User: A tryptophan lies between an aspartate and a methionine on one strand of my target, the PB1 domain of Arabidopsis auxin-responsive protein IAA19. How does my nanobody meet that site?
Target: LGYVKVSMDGVPYLRKMDLGSSQGYDDLAFALDKLFGFRGIGVALKDGDNCEYVTIYEDKDGDWMLAGDVPWGMFLESCKRLRIMKRSD
Starting nanobody: QVQLQESGGGLVQPGGSLTLSCAASGYTGGIRTMGWFRQAPGKENEGVAAIMLSVGFPTYADSVKGRFTISRDNAKDTVYLRMNSLKPEDTAIYYCASTTKSTSSLTGYDYWGQGTQVTVSS

In silico complex, binder last:
């Protein structure tokens, strides 16, 4: 079962999504944009250097990782929760 | 090949502050995370703080949370560790390290600096 909690910085509540229904990072990007109604989330996942938000995930060991930086299969097996994080300056 | 050079160590009184710097040189394009580690006499090396460079996401060991701040300047390939409210137990050789993974982990680092001594004593 692939349901994970998803948070977004600046949003006071959590959402849930089924990672098992996504077929890769392109599908994930679309799903995140849909889930939060923001058109910039999907772009940030693919082109993080120029975007206000980035997506990070907590793995099973409690470590945070950058979504999109690892192969999809590794991400899918290890993701415990997602955070759409506002990029720090 | 990547080279890491620490600076900013020294002697400081308890309650004082120091800022450490670590400059990366050589082939730095593969570096994704940089961190600080320390080894006190007779103790094992322990992770202190790390920062995922592209994101600016910091991680801290519990023993330093609220007192230490890690930051980065990507244009200079440099990370900083601002250490406030220093305690005698913070006395150690502090090492900078880097990894090619974007991770909050305080383990699994590939390249290491030579270290800079921090001594907190009256």

Advisor: All structures and binding effects here are computational predictions, not measurements. Numbering runs sequentially along each chain. The tryptophan is the target's W64, and the binder's S104 in CDR3 hydrogen-bonds to its backbone. In CDR2, F57 rests against the target's I56, W64 and M85, while V55 meets the target's V54 and M85.

User: How does M52H/S54K change affinity in the first round?

Advisor: It probably lowers it sharply. Originally, M52 grazes the target's I56, W64 and L66, and S54 has a backbone hydrogen bond with the target's R87. The variant cannot be placed reliably, so the cause is unclear.

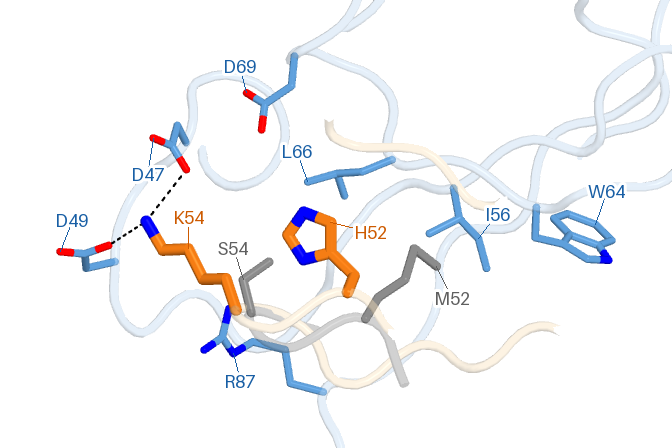
M52H/S54K near the target's W64, L66 and R87, with old side chains gray, new ones orange and target residues blue. Dashes in these pictures mark polar contacts in a single prediction; the description keeps to bonds found in a majority of the models.

User: What does V55E/S102N do to recognition?

Advisor: Predicted recognition suffers badly, and no dependable pose emerges. V55 has hydrophobic neighbours, the target's V54 and M85, which may disfavor a charge. The binder also gives up S102, which touches the target's L66 and hydrogen-bonds to D69.

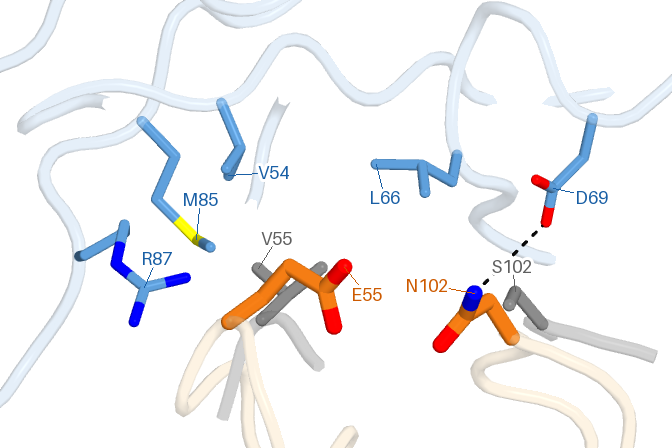
V55E/S102N near the target's V54, M85, L66 and D69.

User: Is S102K/T103L a gain or a loss?

Advisor: A large predicted loss, with the binding mode unresolved. T103 only skims the target's D63, W64 and M65, but S102 sits against its L66, where lysine may not fit.

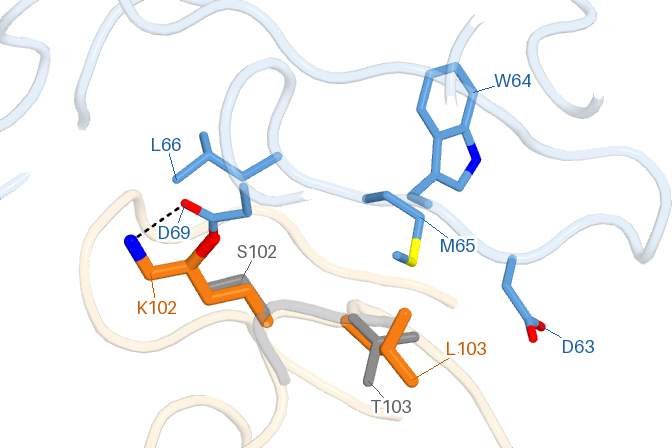
S102K/T103L near the target's W64, M65, L66 and D69.

User: How does G56Q/S102R affect affinity?

Advisor: It probably falls steeply, and the model finds no convincing arrangement. G56 lies lightly against the target's M85 and S88. Arginine at 102 could in principle pair with the target's D69, but either substitution may add too much bulk.

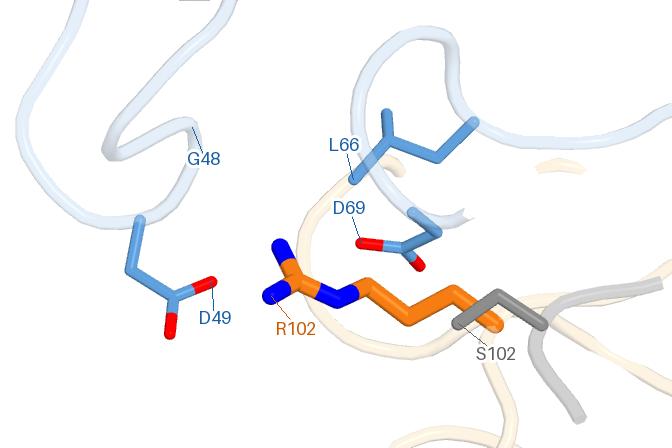
S102R near the target's D49, L66 and D69.

User: And recognition with S54R/K101I?

Advisor: Predicted recognition improves, making this the running best. R54 trades serine's backbone bond with the target's R87 for salt bridges to its D49 and D69, a plausible benefit. I101 brushes the target's M65 and D69, where lysine had no steady contact. V55 also reaches the target's I56, and S102 gains a backbone bond with D69.

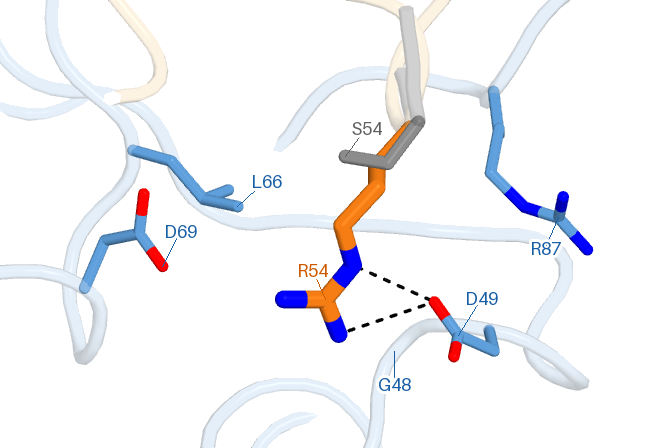
S54R near the target's D49, D69 and R87.

User: Building on that, is R54Q/S105Y a gain or a loss?

Advisor: A predicted loss. Neutral Q54 drops the salt bridges and returns to a backbone bond with the target's R87. Y105 hydrogen-bonds to the target's D59 and leans on D63, which serine hardly reached, but this apparently fails to compensate.

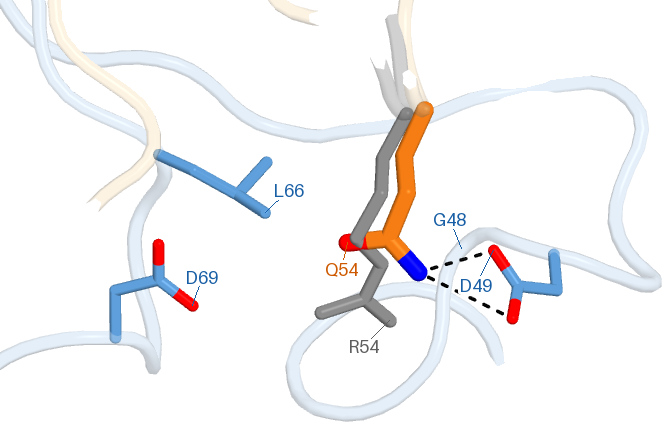
R54Q near the target's D49, L66 and D69.

User: What happens to affinity with F57I/S102K?

Advisor: It probably drops a long way, with no trustworthy pose. The pair replaces both the ring against the target's I56, W64 and M85 and the serine bonded to its L66 and D69. Lysine at 102 again accompanies a large loss, though never alone.

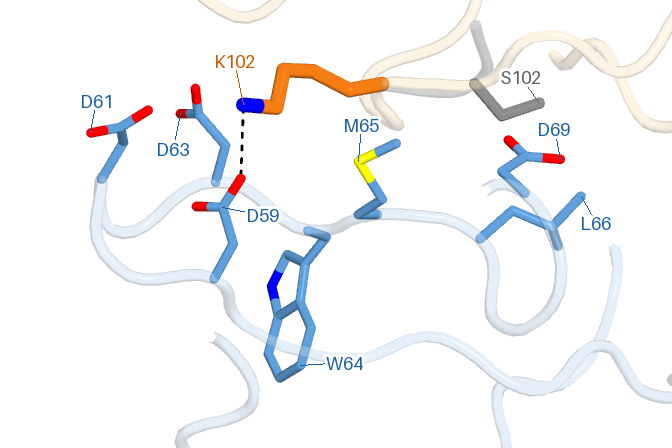
S102K near the target's D63, L66 and D69.

User: How does S104Y/S105A affect recognition?

Advisor: Recognition is predicted to suffer greatly, and the variant's position is uncertain. S105 makes little contact, whereas S104 nestles against the target's W64 and bonds to its backbone. Tyrosine may be too large for that close approach.

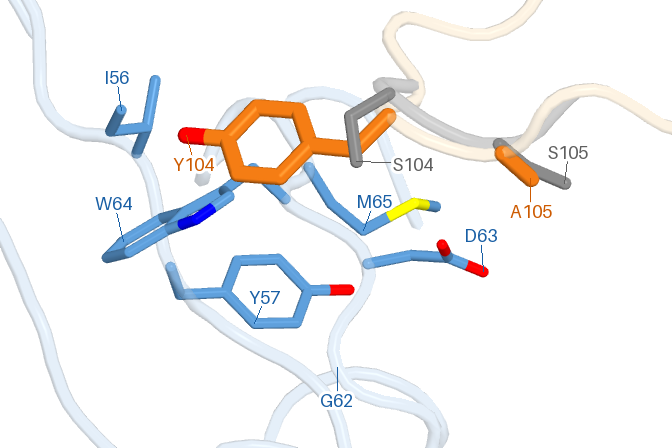
S104Y/S105A, laid onto the earlier design's pose, near the target's I56, D63 and W64.

User: Does M52L/S104N gain or lose?

Advisor: It loses heavily in the prediction, again without a settled pose. M52 and S104 both touch the target's W64. Leucine branches where methionine is flexible, and asparagine outgrows serine, so either could spoil the fit.

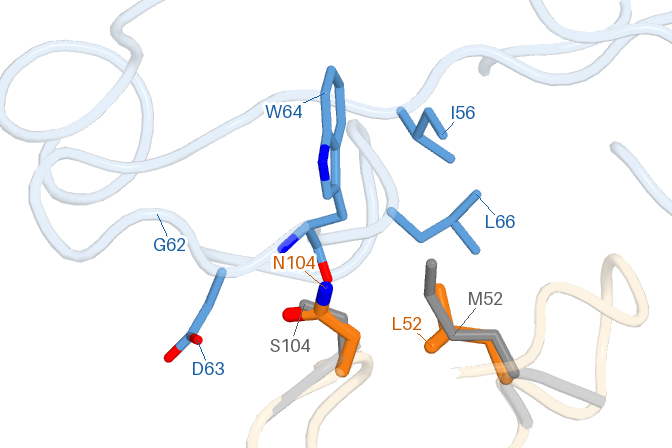
M52L/S104N near the target's I56, W64 and L66.

User: What does R54K/S105N do to affinity?

Advisor: It probably lowers it. K54 keeps the charge but lies against the target's L66, without arginine's salt bridges to D49 and D69. N105 adds a hydrogen bond to the target's D63, and framework R72 pairs with its D89. Positive charge alone seems insufficient at 54.

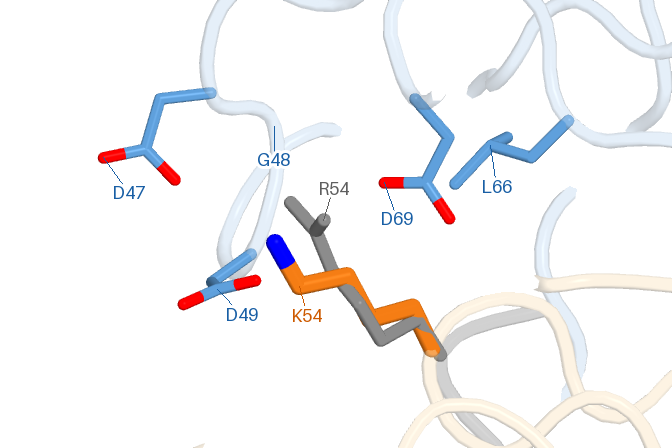
R54K near the target's D49, L66 and D69.

User: How is recognition with M52W/S102W?

Advisor: Much poorer, as modelled. W52 spreads over the target's I56, W64, M65 and L66. However, W102 loses serine's backbone pairing with the target's L66 and side-chain bond to D69, and V55 leaves the target's I56 and M85. The rings may prop the surfaces apart.

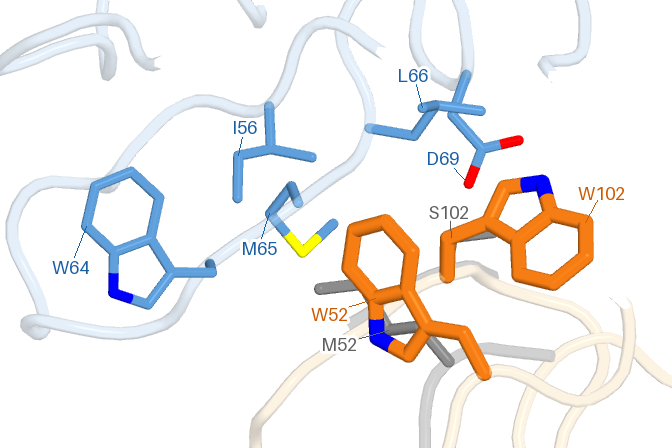
M52W/S102W near the target's I56, W64, L66 and D69.

User: Is G56T/S105P a gain or a loss?

Advisor: A loss, by the prediction. T56 hydrogen-bonds to the target's S88, which glycine only grazed, and P105 settles against the target's D63. But V55 and R72 lose their bonds to S88's backbone, so threonine may be displacing useful contacts.

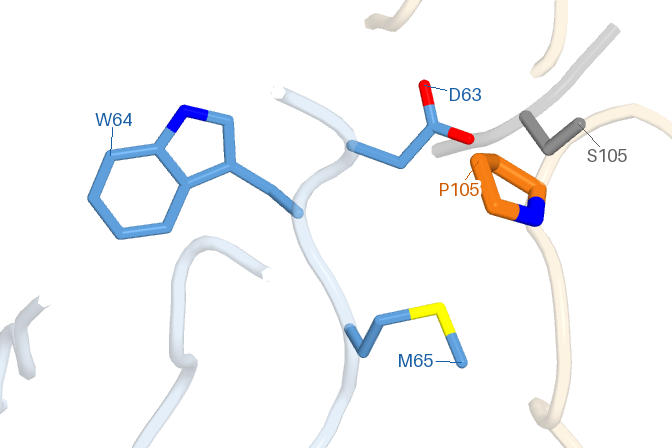
S105P near the target's D63, W64 and M65.

User: How does R54I/F57L change affinity?

Advisor: It probably raises it greatly, and this becomes the running best. I54 gives up the salt bridges to nestle among the target's L45, V54 and D89, pairing backbones with S88 as V55 previously did. L57 keeps only the target's W64 as a partner. Framework R72 bonds to the target's S88, and K76 meets its D89. Hydrophobic burial at 54 is a plausible explanation, though neither substitution is tested alone.

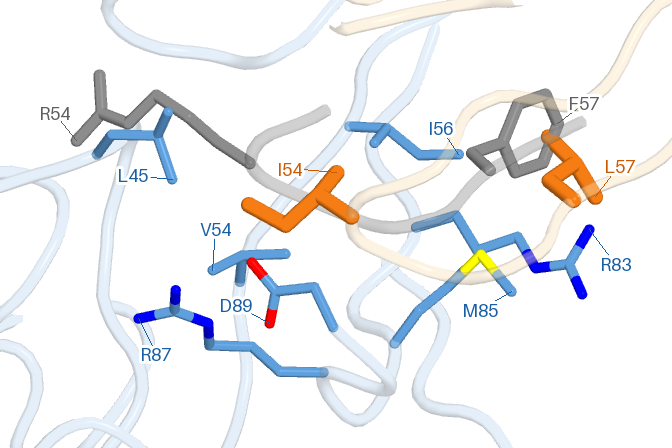
R54I/F57L near the target's L45, V54, I56, M85 and D89.

User: From there, what does T103D/S105Q do to recognition?

Advisor: Predicted recognition suffers severely. Q105 gains a hydrogen bond to the target's D63, while M52 loses the target's I56. D103, like threonine, makes only faint contact, but brings a negative charge near D63. Repulsion is possible, though the contacts explain little.

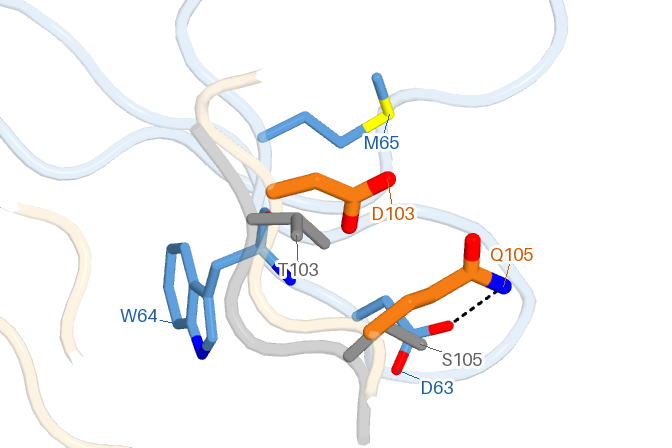
T103D/S105Q near the target's D63, W64 and M65.

User: Is V55I/S102G a gain or a loss?

Advisor: Seemingly neither, a predicted wash, so the running best stands. I55 adds the target's I56 to valine's contact with M85. G102 makes backbone bonds with the target's L66 and D69, where serine by now only touches L66. Elsewhere, the binder's R32 gains contacts while M52, G56 and K76 lose some. Serine's hydroxyl appears dispensable here.

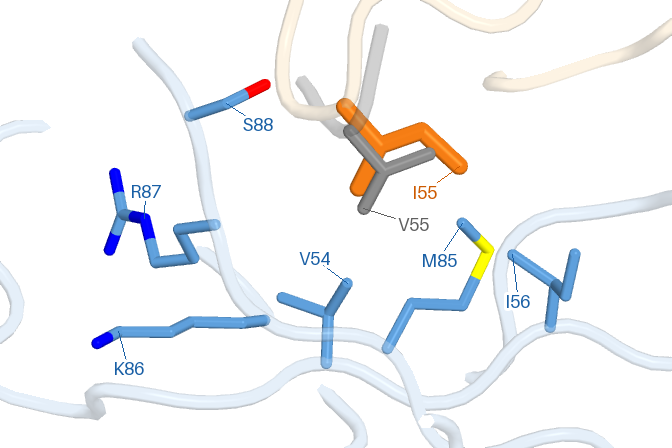
V55I near the target's V54, I56, M85 and S88.

User: How does L57V/T103G affect affinity?

Advisor: It probably lowers it substantially. V57 touches the target's I56 and M85 as well as W64, yet I54 loses the target's V54, and V55 and G56 lose their backbone bonds with its S88. G103 remains peripheral, like threonine. Valine may shift CDR2, or glycine may loosen CDR3.

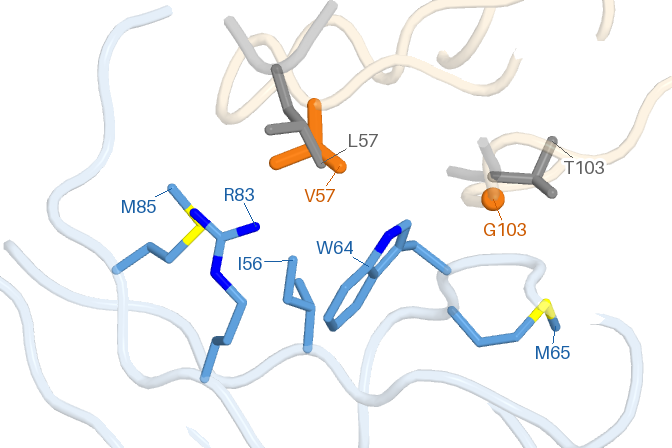
L57V/T103G near the target's I56, W64 and M85.

User: Which design is best overall?

Advisor: The one from round 13, carrying S54I/F57L/K101I relative to the start. It is predicted to bind far better than the starting nanobody, with a moderately confident interface.
Final sequence: QVQLQESGGGLVQPGGSLTLSCAASGYTGGIRTMGWFRQAPGKENEGVAAIMLIVGLPTYADSVKGRFTISRDNAKDTVYLRMNSLKPEDTAIYYCASTTISTSSLTGYDYWGQGTQVTVSS

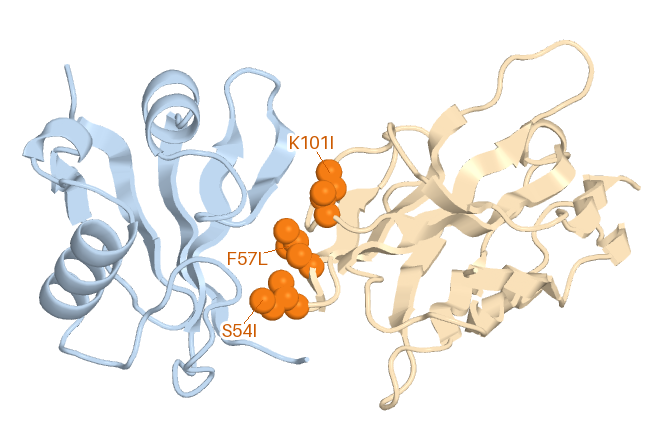
The final complex, with the target pale blue, the binder pale orange and side chains that differ from the start as orange spheres.

User: So what does this target want from a binder?

Advisor: The predictions favor hydrophobic contact bordered by backbone hydrogen bonds. In CDR2, they favor isoleucine at 54 against the target's L45 and V54, valine or isoleucine at 55 against its M85, and M52 and L57 against its W64. The binder's backbone from 54 to 56, supported by framework R72 and K76, holds the target's S88. In CDR3, they favor small side chains: serine at 104 against the target's W64, and serine or glycine at 102 beside its L66.

They disfavor larger residues at 102 and 104, and possibly a charge at 55 or valine or isoleucine at 57. Extra contact from 105 to the target's D63 never accompanies a gain. Since every substitution comes paired with another, these preferences for individual positions remain inferences.